Our target is a 3'-5' exonuclease from Alphaproteobacteria.

Target sequence: MTNTDSERCLEDLARRLEASGDFRVLRRLKLSERIEPSDGVQTRTGMFLDVESTGLDVRVSEIIEISVTPFEYGLDERIVSVGQPLHQFNEPADPIPAEITAITGLTDELVAGHRLDIPAIEAFVEQANIIIAHNAAFDRPLVERISPIFSAKPWACTMCDVPWKEEGVEGRRLSELLSGFKYFFDAHRAVDDCEAGIALLTMTLPKSGERVLSSVLRTARQPTWRIFADAAPFEMKDVLKHRGYKWNADRALGPRAWWKEVPSDLVDAEVDFLQSEIFRSPVRLPMFEITAFQRYSMRAI

Starting binder: GLEEIERWLEEKAEPVYRQARKETKTDAETFLRLVDAAEDQLQLNMDELAILLKALFRKFKEFRAKVEEAEANGGGERKN

The predicted pose of the binder on its target:
Amino acid sequence: MTNTDSERCLEDLARRLEASGDFRVLRRLKLSERIEPSDGVQTRTGMFLDVESTGLDVRVSEIIEISVTPFEYGLDERIVSVGQPLHQFNEPADPIPAEITAITGLTDELVAGHRLDIPAIEAFVEQANIIIAHNAAFDRPLVERISPIFSAKPWACTMCDVPWKEEGVEGRRLSELLSGFKYFFDAHRAVDDCEAGIALLTMTLPKSGERVLSSVLRTARQPTWRIFADAAPFEMKDVLKHRGYKWNADRALGPRAWWKEVPSDLVDAEVDFLQSEIFRSPVRLPMFEITAFQRYSMRAI
Amino acid sequence: GLEEIERWLEEKAEPVYRQARKETKTDAETFLRLVDAAEDQLQLNMDELAILLKALFRKFKEFRAKVEEAEANGGGERKN
Repeated sequence: MTNTDSERCLEDLARRLEASGDFRVLRRLKLSERIEPSDGVQTRTGMFLDVESTGLDVRVSEIIEISVTPFEYGLDERIVSVGQPLHQFNEPADPIPAEITAITGLTDELVAGHRLDIPAIEAFVEQANIIIAHNAAFDRPLVERISPIFSAKPWACTMCDVPWKEEGVEGRRLSELLSGFKYFFDAHRAVDDCEAGIALLTMTLPKSGERVLSSVLRTARQPTWRIFADAAPFEMKDVLKHRGYKWNADRALGPRAWWKEVPSDLVDAEVDFLQSEIFRSPVRLPMFEITAFQRYSMRAI
Repeated sequence: GLEEIERWLEEKAEPVYRQARKETKTDAETFLRLVDAAEDQLQLNMDELAILLKALFRKFKEFRAKVEEAEANGGGERKN
């Protein structure tokens, strides 16, 4: 009996347990089993990126671990291969906080003497057509601080660029999402968050039937517009806040004003609302197009 | 268009880099200043922005290497 025959037998047992209605069965995630090799197709290079840091504040925290795993996908948006990862540690200036060690398993001893090899990272990432992270609003600003290559690439986010709520999916942590697809992975083993993230991209969304990678890429290709209600009357702040506007206090990121990001096809309607209901005049409004090249960046925060 | 992008990269980018390098503390800040300057001076659609960013990062590495070589040979020094 071969290992393949034993695995088919175990999968039959798992399906029988699930069919009983009394069990949920999680399978160990095996990324290699999800890859759909194809000869002679044109491909693009995606890179799944994950970092660990000394804290949650992306402006001041230091990267202590970076992992980048390349994968090739065809025009049909199927993943055809996964390449060798780039993986590096970095010793931070101050000792790693105990709460970070408790979460990540990273200790001062493990990272001691390591420094990020920035030229190697730049050469590796230059191959990417897109960088994908789970919660890119965390990872992108951190890596942008170590090299501008990360500001020169388009990004997407498996947490934010997939309509998980509309798909009826609960949870947003990578492990929770994979459990919903009946898989688990062990972060203390060879499978890391990048491999788990790539595996998530291969899954089929439960309501739409769309592949996760296809959903991410479709969202990444759609520009949005950041509209600033510059000099809005102070008495209108609660109306703006209730409508989903956020306050920008940093002049480096745009006017100090309430702002909202809307899809391109809704820009005219939102401008009409601001002119008619907030300003009550045909004012010009500062607006900026946001593409995957700016999304989740320090400049777009 | 592409001709305007190439002209800007050849004629304007290096002076902008040198000024931005003096005013910022990190390569990331310097590069974002270059991108902002290019976007301000060029009317770019999304495809043109992608072309610009790829070419601009290659130019950025060239400018950085040139300035760092001069600094190592007794030139100025940048603080981080």

Every structure and binding effect here is a computed estimate that only experiments could confirm.

## Round 1: Position 57

We begin with F57M, on the binder's third helix, where Phe57 rests against the target's Glu122, Pro148 and Ile149. The variant is predicted to bind worse, so we keep the starting design. It cannot be placed reliably on the target. Methionine is hydrophobic too, so this patch may need the broad, rigid face of a ring.

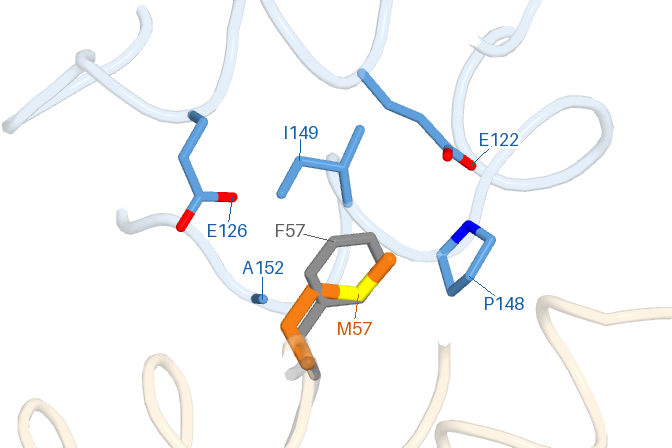
F57M near the target's Glu122, Pro148 and Ile149, with the old side chain gray, the new one orange and target residues blue. These views use one predicted model apiece and draw its polar contacts as dashes; some don't hold up in repeat predictions, and the text doesn't count them.

## Round 2: Positions 58 and 60

Next comes R58E/F60L. The binder's Arg58 forms a salt bridge with the target's Glu126, and Phe60 leans on the target's Pro148. The pair is predicted to be strongly deleterious and is dropped. No dependable pose emerges. Charge repulsion at Glu126 or the loss of a ring against proline could each be responsible.

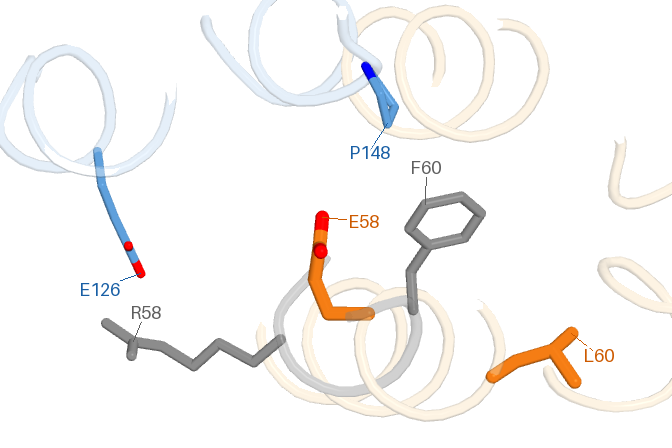
R58E/F60L laid onto the earlier pose, beside the target's Glu126 and Pro148.

## Round 3: Positions 50 and 53

Now consider A50L/L53F. Both original residues touch the target's Phe293, and Leu53 also meets its Ala152. This variant is far inferior by the score, and we stay with the start. Its placement is uncertain; enlarging both neighbors at once may crowd the surface around Phe293.

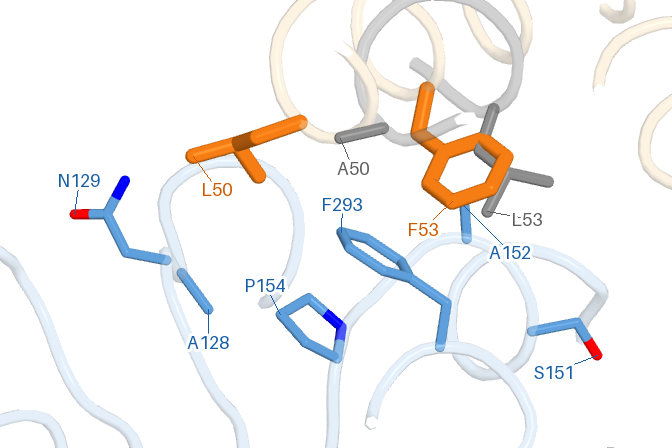
A50L/L53F near the target's Ala152 and Phe293.

## Round 4: Positions 49 and 57

In L49K/F57W, we replace a leucine that grazes the target's Thr291, Phe293 and Gln294, along with the ring over its Glu122, Pro148 and Ile149. The pair is predicted to bind better and becomes the best design so far.

Trp57 keeps the old contacts and adds the target's Ala152, while Lys49 only brushes Gln294. Elsewhere, the binder's Ala28 reaches the target's Arg145 and Met46 reaches Glu289, though Phe31 loses Ala152. The larger ring plausibly covers the patch more fully, but either replacement may contribute.

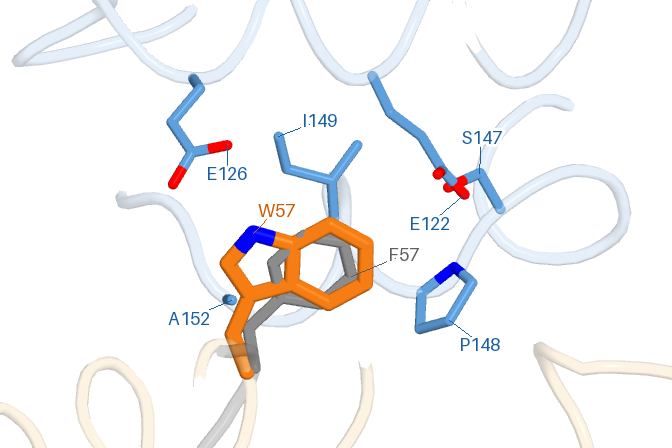
F57W among the target's Glu122, Pro148, Ile149 and Ala152.

## Round 5: Position 49

What about K49M, at the lysine that brushes the target's Gln294? It is predicted to bind worse, so Lys49 stays. Met49 skims the target's Phe293 instead. The binder's Phe31 and Leu53 regain Ala152, while Met46 loses Glu289. These shifts give no clear explanation, though a charged side chain may suit this edge of the interface.

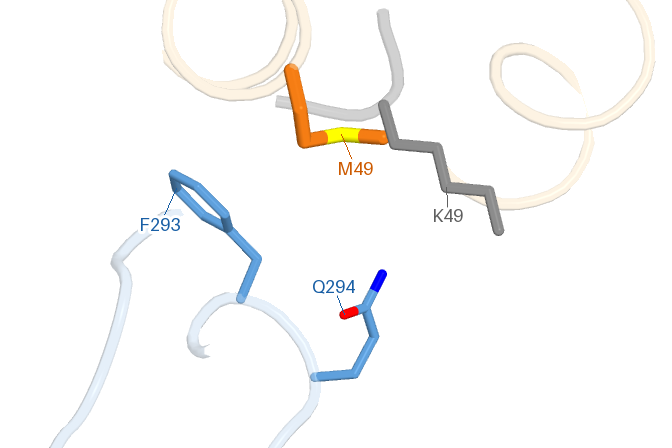
K49M beside the target's Phe293 and Gln294.

## Round 6: Positions 28, 53 and 57

With A28Q/L53I/W57F, we alter the residue on the second helix that touches the target's Arg145, the leucine against its Phe293, and the tryptophan over its Pro148 patch. The set is predicted to bind much worse and is discarded. We get no trustworthy pose. Phe57 was compatible with a pose at the start, so suspicion also falls on the bulkier Gln28 and on Ile53, which branches close to the backbone.

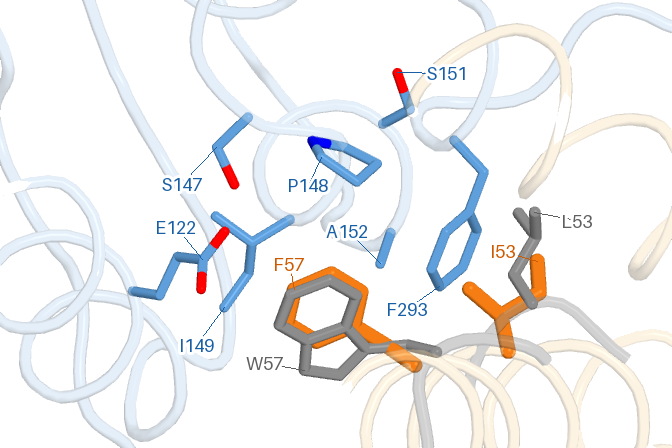
L53I and W57F near the target's Pro148, Ile149, Ala152 and Phe293.

## Round 7: Positions 16, 52, 53 and 57

We turn to V16I/L52F/L53G/W57F. The binder's Val16 and Leu52 have no lasting hold on the target, whereas Leu53 meets Phe293 and Trp57 covers the Pro148 patch. By the score, the variant is far inferior, and we set it aside. Its binding position is unresolved. Glycine removes a contacting side chain and tends to loosen helices, making it a likely but unproven culprit.

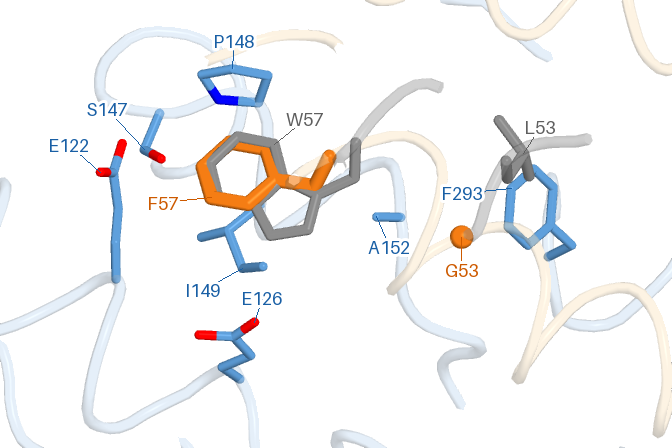
L53G and W57F near the target's Pro148, Ala152 and Phe293.

## Round 8: Position 39

E39L replaces a glutamate on the second helix that forms a salt bridge with the target's Arg299. The replacement is predicted to be deleterious, and we retain Glu39. Leu39 makes no persistent contact with the target. Because nothing else is replaced, we can reasonably infer that the charge pairing matters.

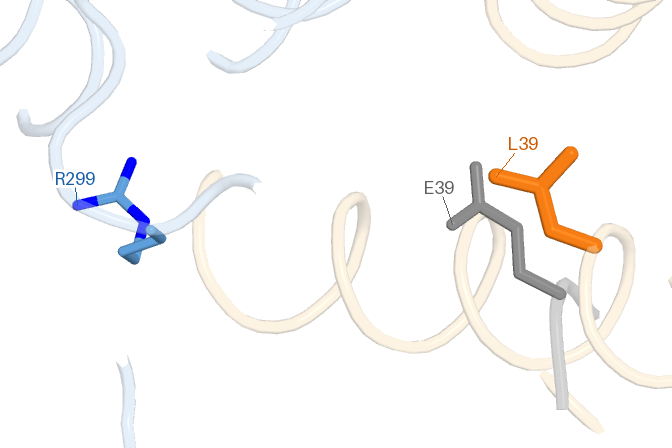
E39L beside the target's Arg299.

## Round 9: Positions 28 and 57

In A28Y/W57V, we again change the alanine against the target's Arg145 and the tryptophan against its Glu122, Pro148, Ile149 and Ala152. Predicted binding is much worse, so neither is kept. The model finds no convincing arrangement. Valine probably leaves the patch uncovered, and tyrosine may be too large for position 28.

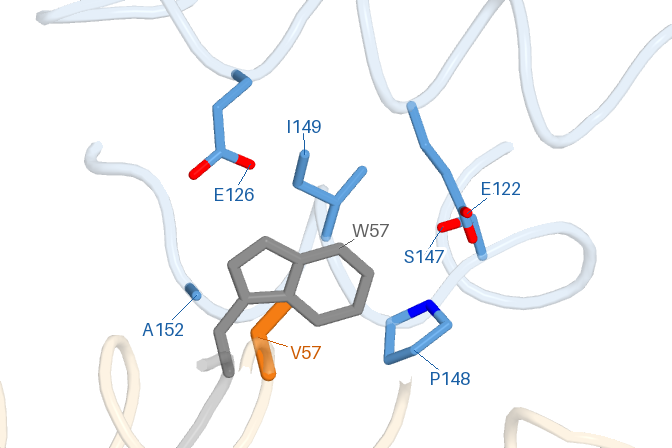
W57V facing the target's Glu122, Pro148, Ile149 and Ala152.

## Round 10: Positions 13 and 53

A13L/L53Q changes an alanine on the first helix, with no regular target contact, and the leucine against the target's Phe293. The combination is predicted to be strongly deleterious and goes no further. No reliable complex appears. A polar amide may suit this hydrophobic spot poorly, although Leu13 could also disturb the binder's fold.

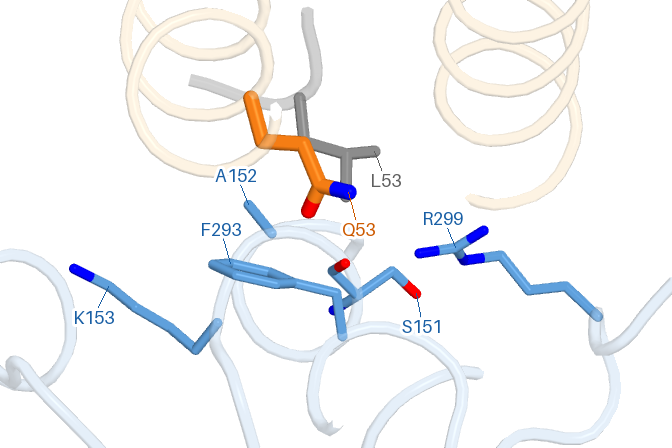
L53Q near the target's Ala152 and Phe293.

## Round 11: Position 53

Now we take L53M, changing only the leucine against the target's Phe293. It is superior by the score and becomes the best design so far.

Met53 touches both Ala152 and Phe293 on the target. The binder's Phe31 recovers Ala152 and Trp57 gains Glu126, while the Ala28 contact with Arg145 and the Met46 contact with Glu289 disappear. A flexible, unbranched hydrophobic chain seems well suited to spanning this gap.

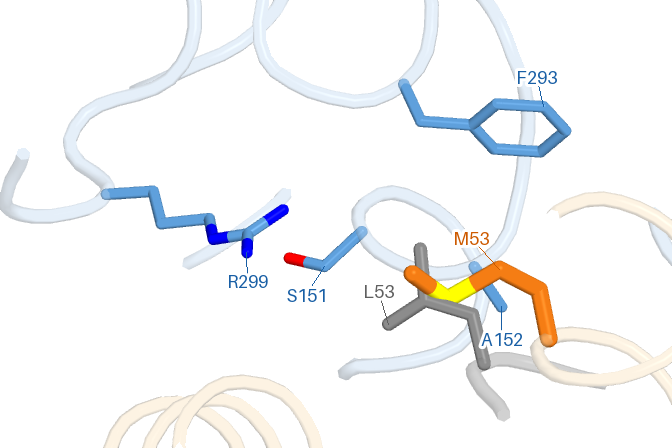
L53M with the target's Ala152 and Phe293.

## Round 12: Positions 30, 41, 46 and 50

Here is T30V/Q41E/M46L/A50Y. The binder's Thr30 and Gln41 make no consistent target contact. Met46 lies against the target's Thr291 and Phe293, and Ala50 against Phe293. The variant is predicted to bind better, and all four replacements carry forward.

Leu46 keeps those partners and adds the target's Arg221. Tyr50 stays against Phe293 and hydrogen-bonds to the target's Asn129, while Val30 and Glu41 remain outside the interface. Fuller packing around Phe293 is a plausible reason, though no single replacement can claim the gain. Evidently position 50 can hold a large residue in this setting.

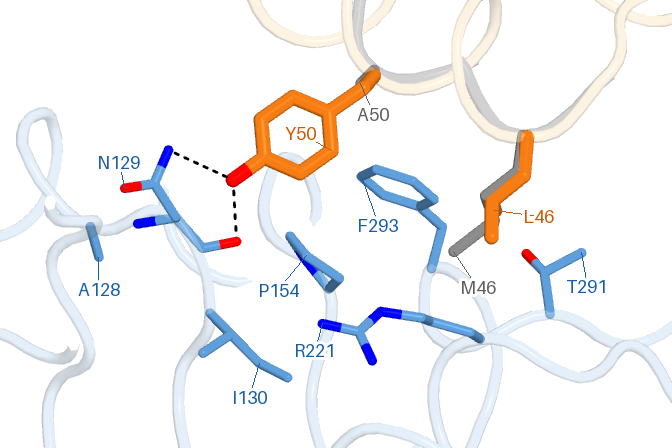
M46L and A50Y near the target's Asn129, Arg221, Thr291 and Phe293.

## Round 13: Position 77

E77K reverses a charge on the fourth helix, at a residue with no stable target contact. It is predicted to be neutral, and we keep Glu77. The lysine finds no partner either, which probably explains why so little changes.

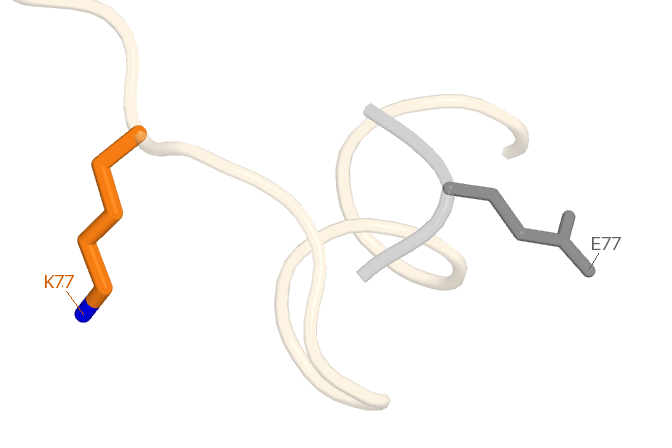
E77K with the old binder laid onto the new pose and no target residue close enough to draw.

## Round 14: Position 31

With F31D, we change the ring on the second helix that covers the target's Pro148, Ser151 and Ala152. The variant is predicted to bind far worse, so Phe31 remains. A dependable pose is lost. Aspartate likely gives up the ring's packing and puts a charge against a largely nonpolar surface.

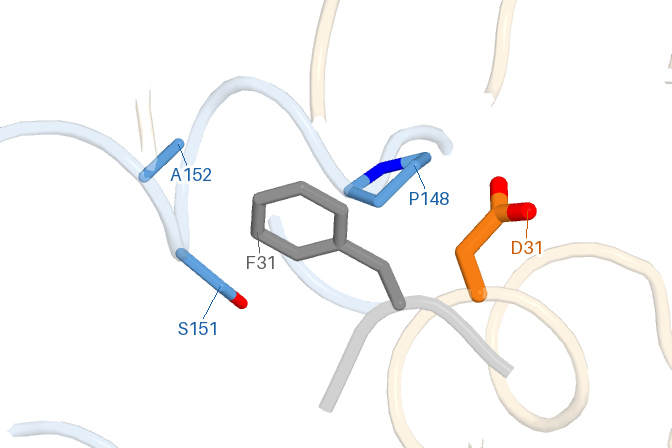
F31D facing the target's Pro148, Ser151 and Ala152.

## Round 15: Positions 31, 46 and 50

F31L/L46V/Y50M changes that same ring, the leucine against the target's Arg221, Thr291 and Phe293, and the tyrosine meeting its Asn129 and Phe293. The result is far inferior by the score and is not kept.

Leu31 holds Pro148 and Ala152 but loses Ser151, which the binder's Leu32 picks up. Val46 falls out of contact, Met50 keeps Phe293 without the hydrogen bond, and Lys49 loses a contact with Phe293. All three new side chains are hydrophobic but smaller, suggesting that reach and shape matter too.

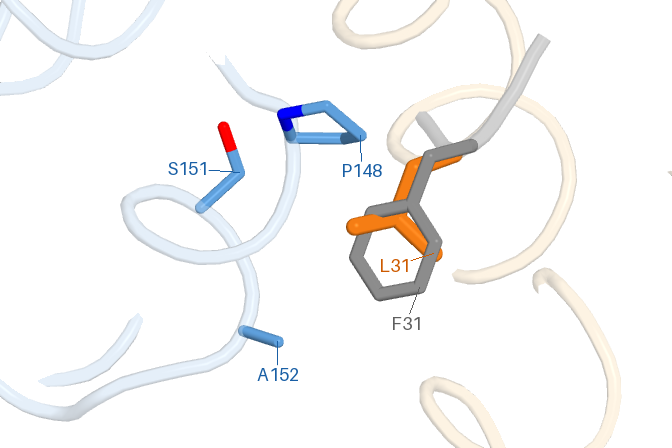
F31L beside the target's Pro148, Ser151 and Ala152.

## Round 16: Positions 31, 39, 46 and 57

F31N/E39D/L46N/W57N alters both Phe31 and Trp57 at the target's Pro148, the glutamate paired with its Arg299, and the leucine by its Phe293. This set is predicted to be severely deleterious, and we leave it behind. The binder cannot be positioned with confidence. The asparagines probably strip away hydrophobic packing, and the shorter Asp39 may struggle to reach Arg299.

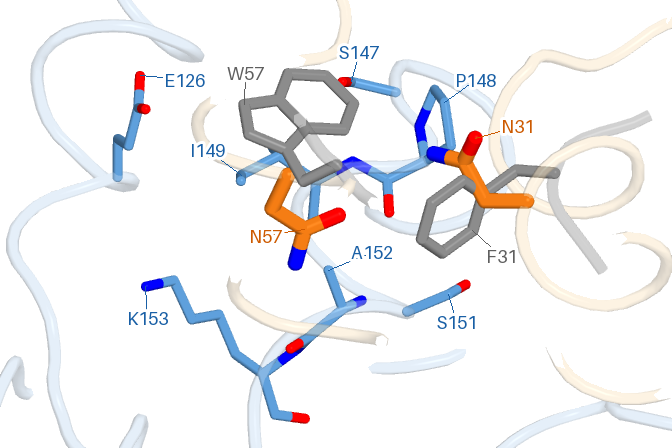
F31N and W57N laid onto the earlier pose, near the target's Pro148, Ile149, Ser151 and Ala152.

## Round 17: Positions 21, 52 and 63

R21Y/L52F/F63L changes one residue on the first helix and two on the third, none in sustained contact with the target. The variant is predicted to bind better, and we adopt all three replacements. The new residues also stay outside the interface, and Tyr50 loses its hydrogen bond to the target's Asn129. The contacts do not explain the gain, which might come from packing within the binder.

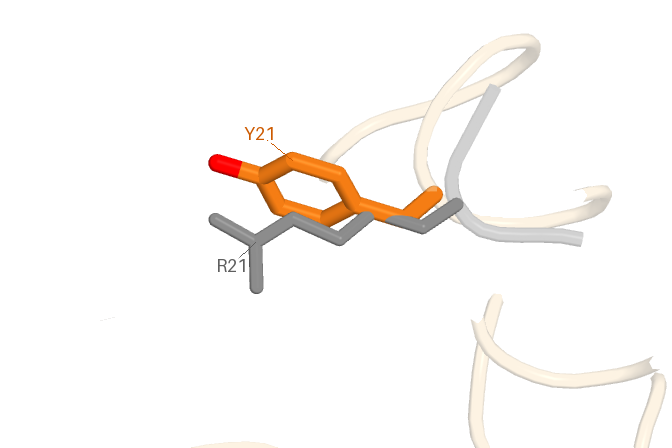
R21Y, with no target residue close enough to draw.

## What the target wants

That last variant is the best overall. It has a confidently modelled interface and is predicted to bind far better than the start, carrying R21Y/T30V/Q41E/M46L/L49K/A50Y/L52F/L53M/F57W/F63L.

Final binder: GLEEIERWLEEKAEPVYRQAYKETKTDAEVFLRLVDAAEDELQLNLDEKYIFMKALWRKFKELRAKVEEAEANGGGERKN

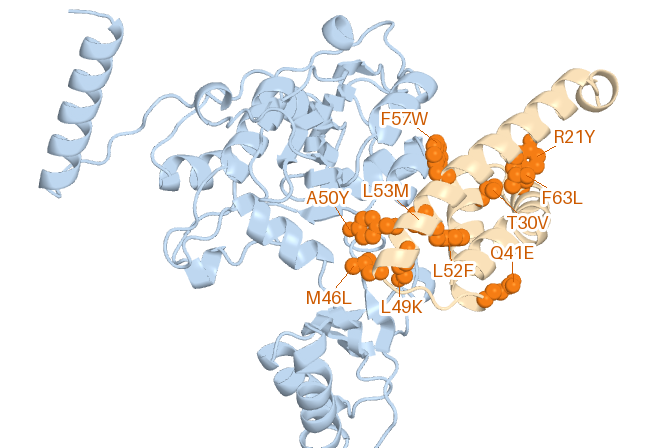
The final complex, with the target pale blue, the binder pale orange and side chains that differ from the start as orange spheres.

The predictions favor aromatic cover around the target's Pro148, supplied by the binder's Phe31, Trp57 and Phe60. They also favor substantial side chains around the target's Phe293: leucine at binder position 46, tyrosine at 50, and a flexible methionine at 53 that extends to Ala152. Tyr50 ends up against the target's Pro154 as well, and its hydrogen bond appears dispensable. At position 49, lysine is preferred to methionine.

Complementary charges flank this packing. The binder's Asp36 and Glu39 pair with the target's Arg299. Lys61 pairs with the target's Glu126, in place of the starting Arg58, and Arg64 pairs with Glu122. Among these, only Glu39 is tested alone.

The predictions argue against losing the rings at 31 and 57, removing the charge at 39, or putting small or polar residues at 46 and 53, though that last caution rests on combined replacements.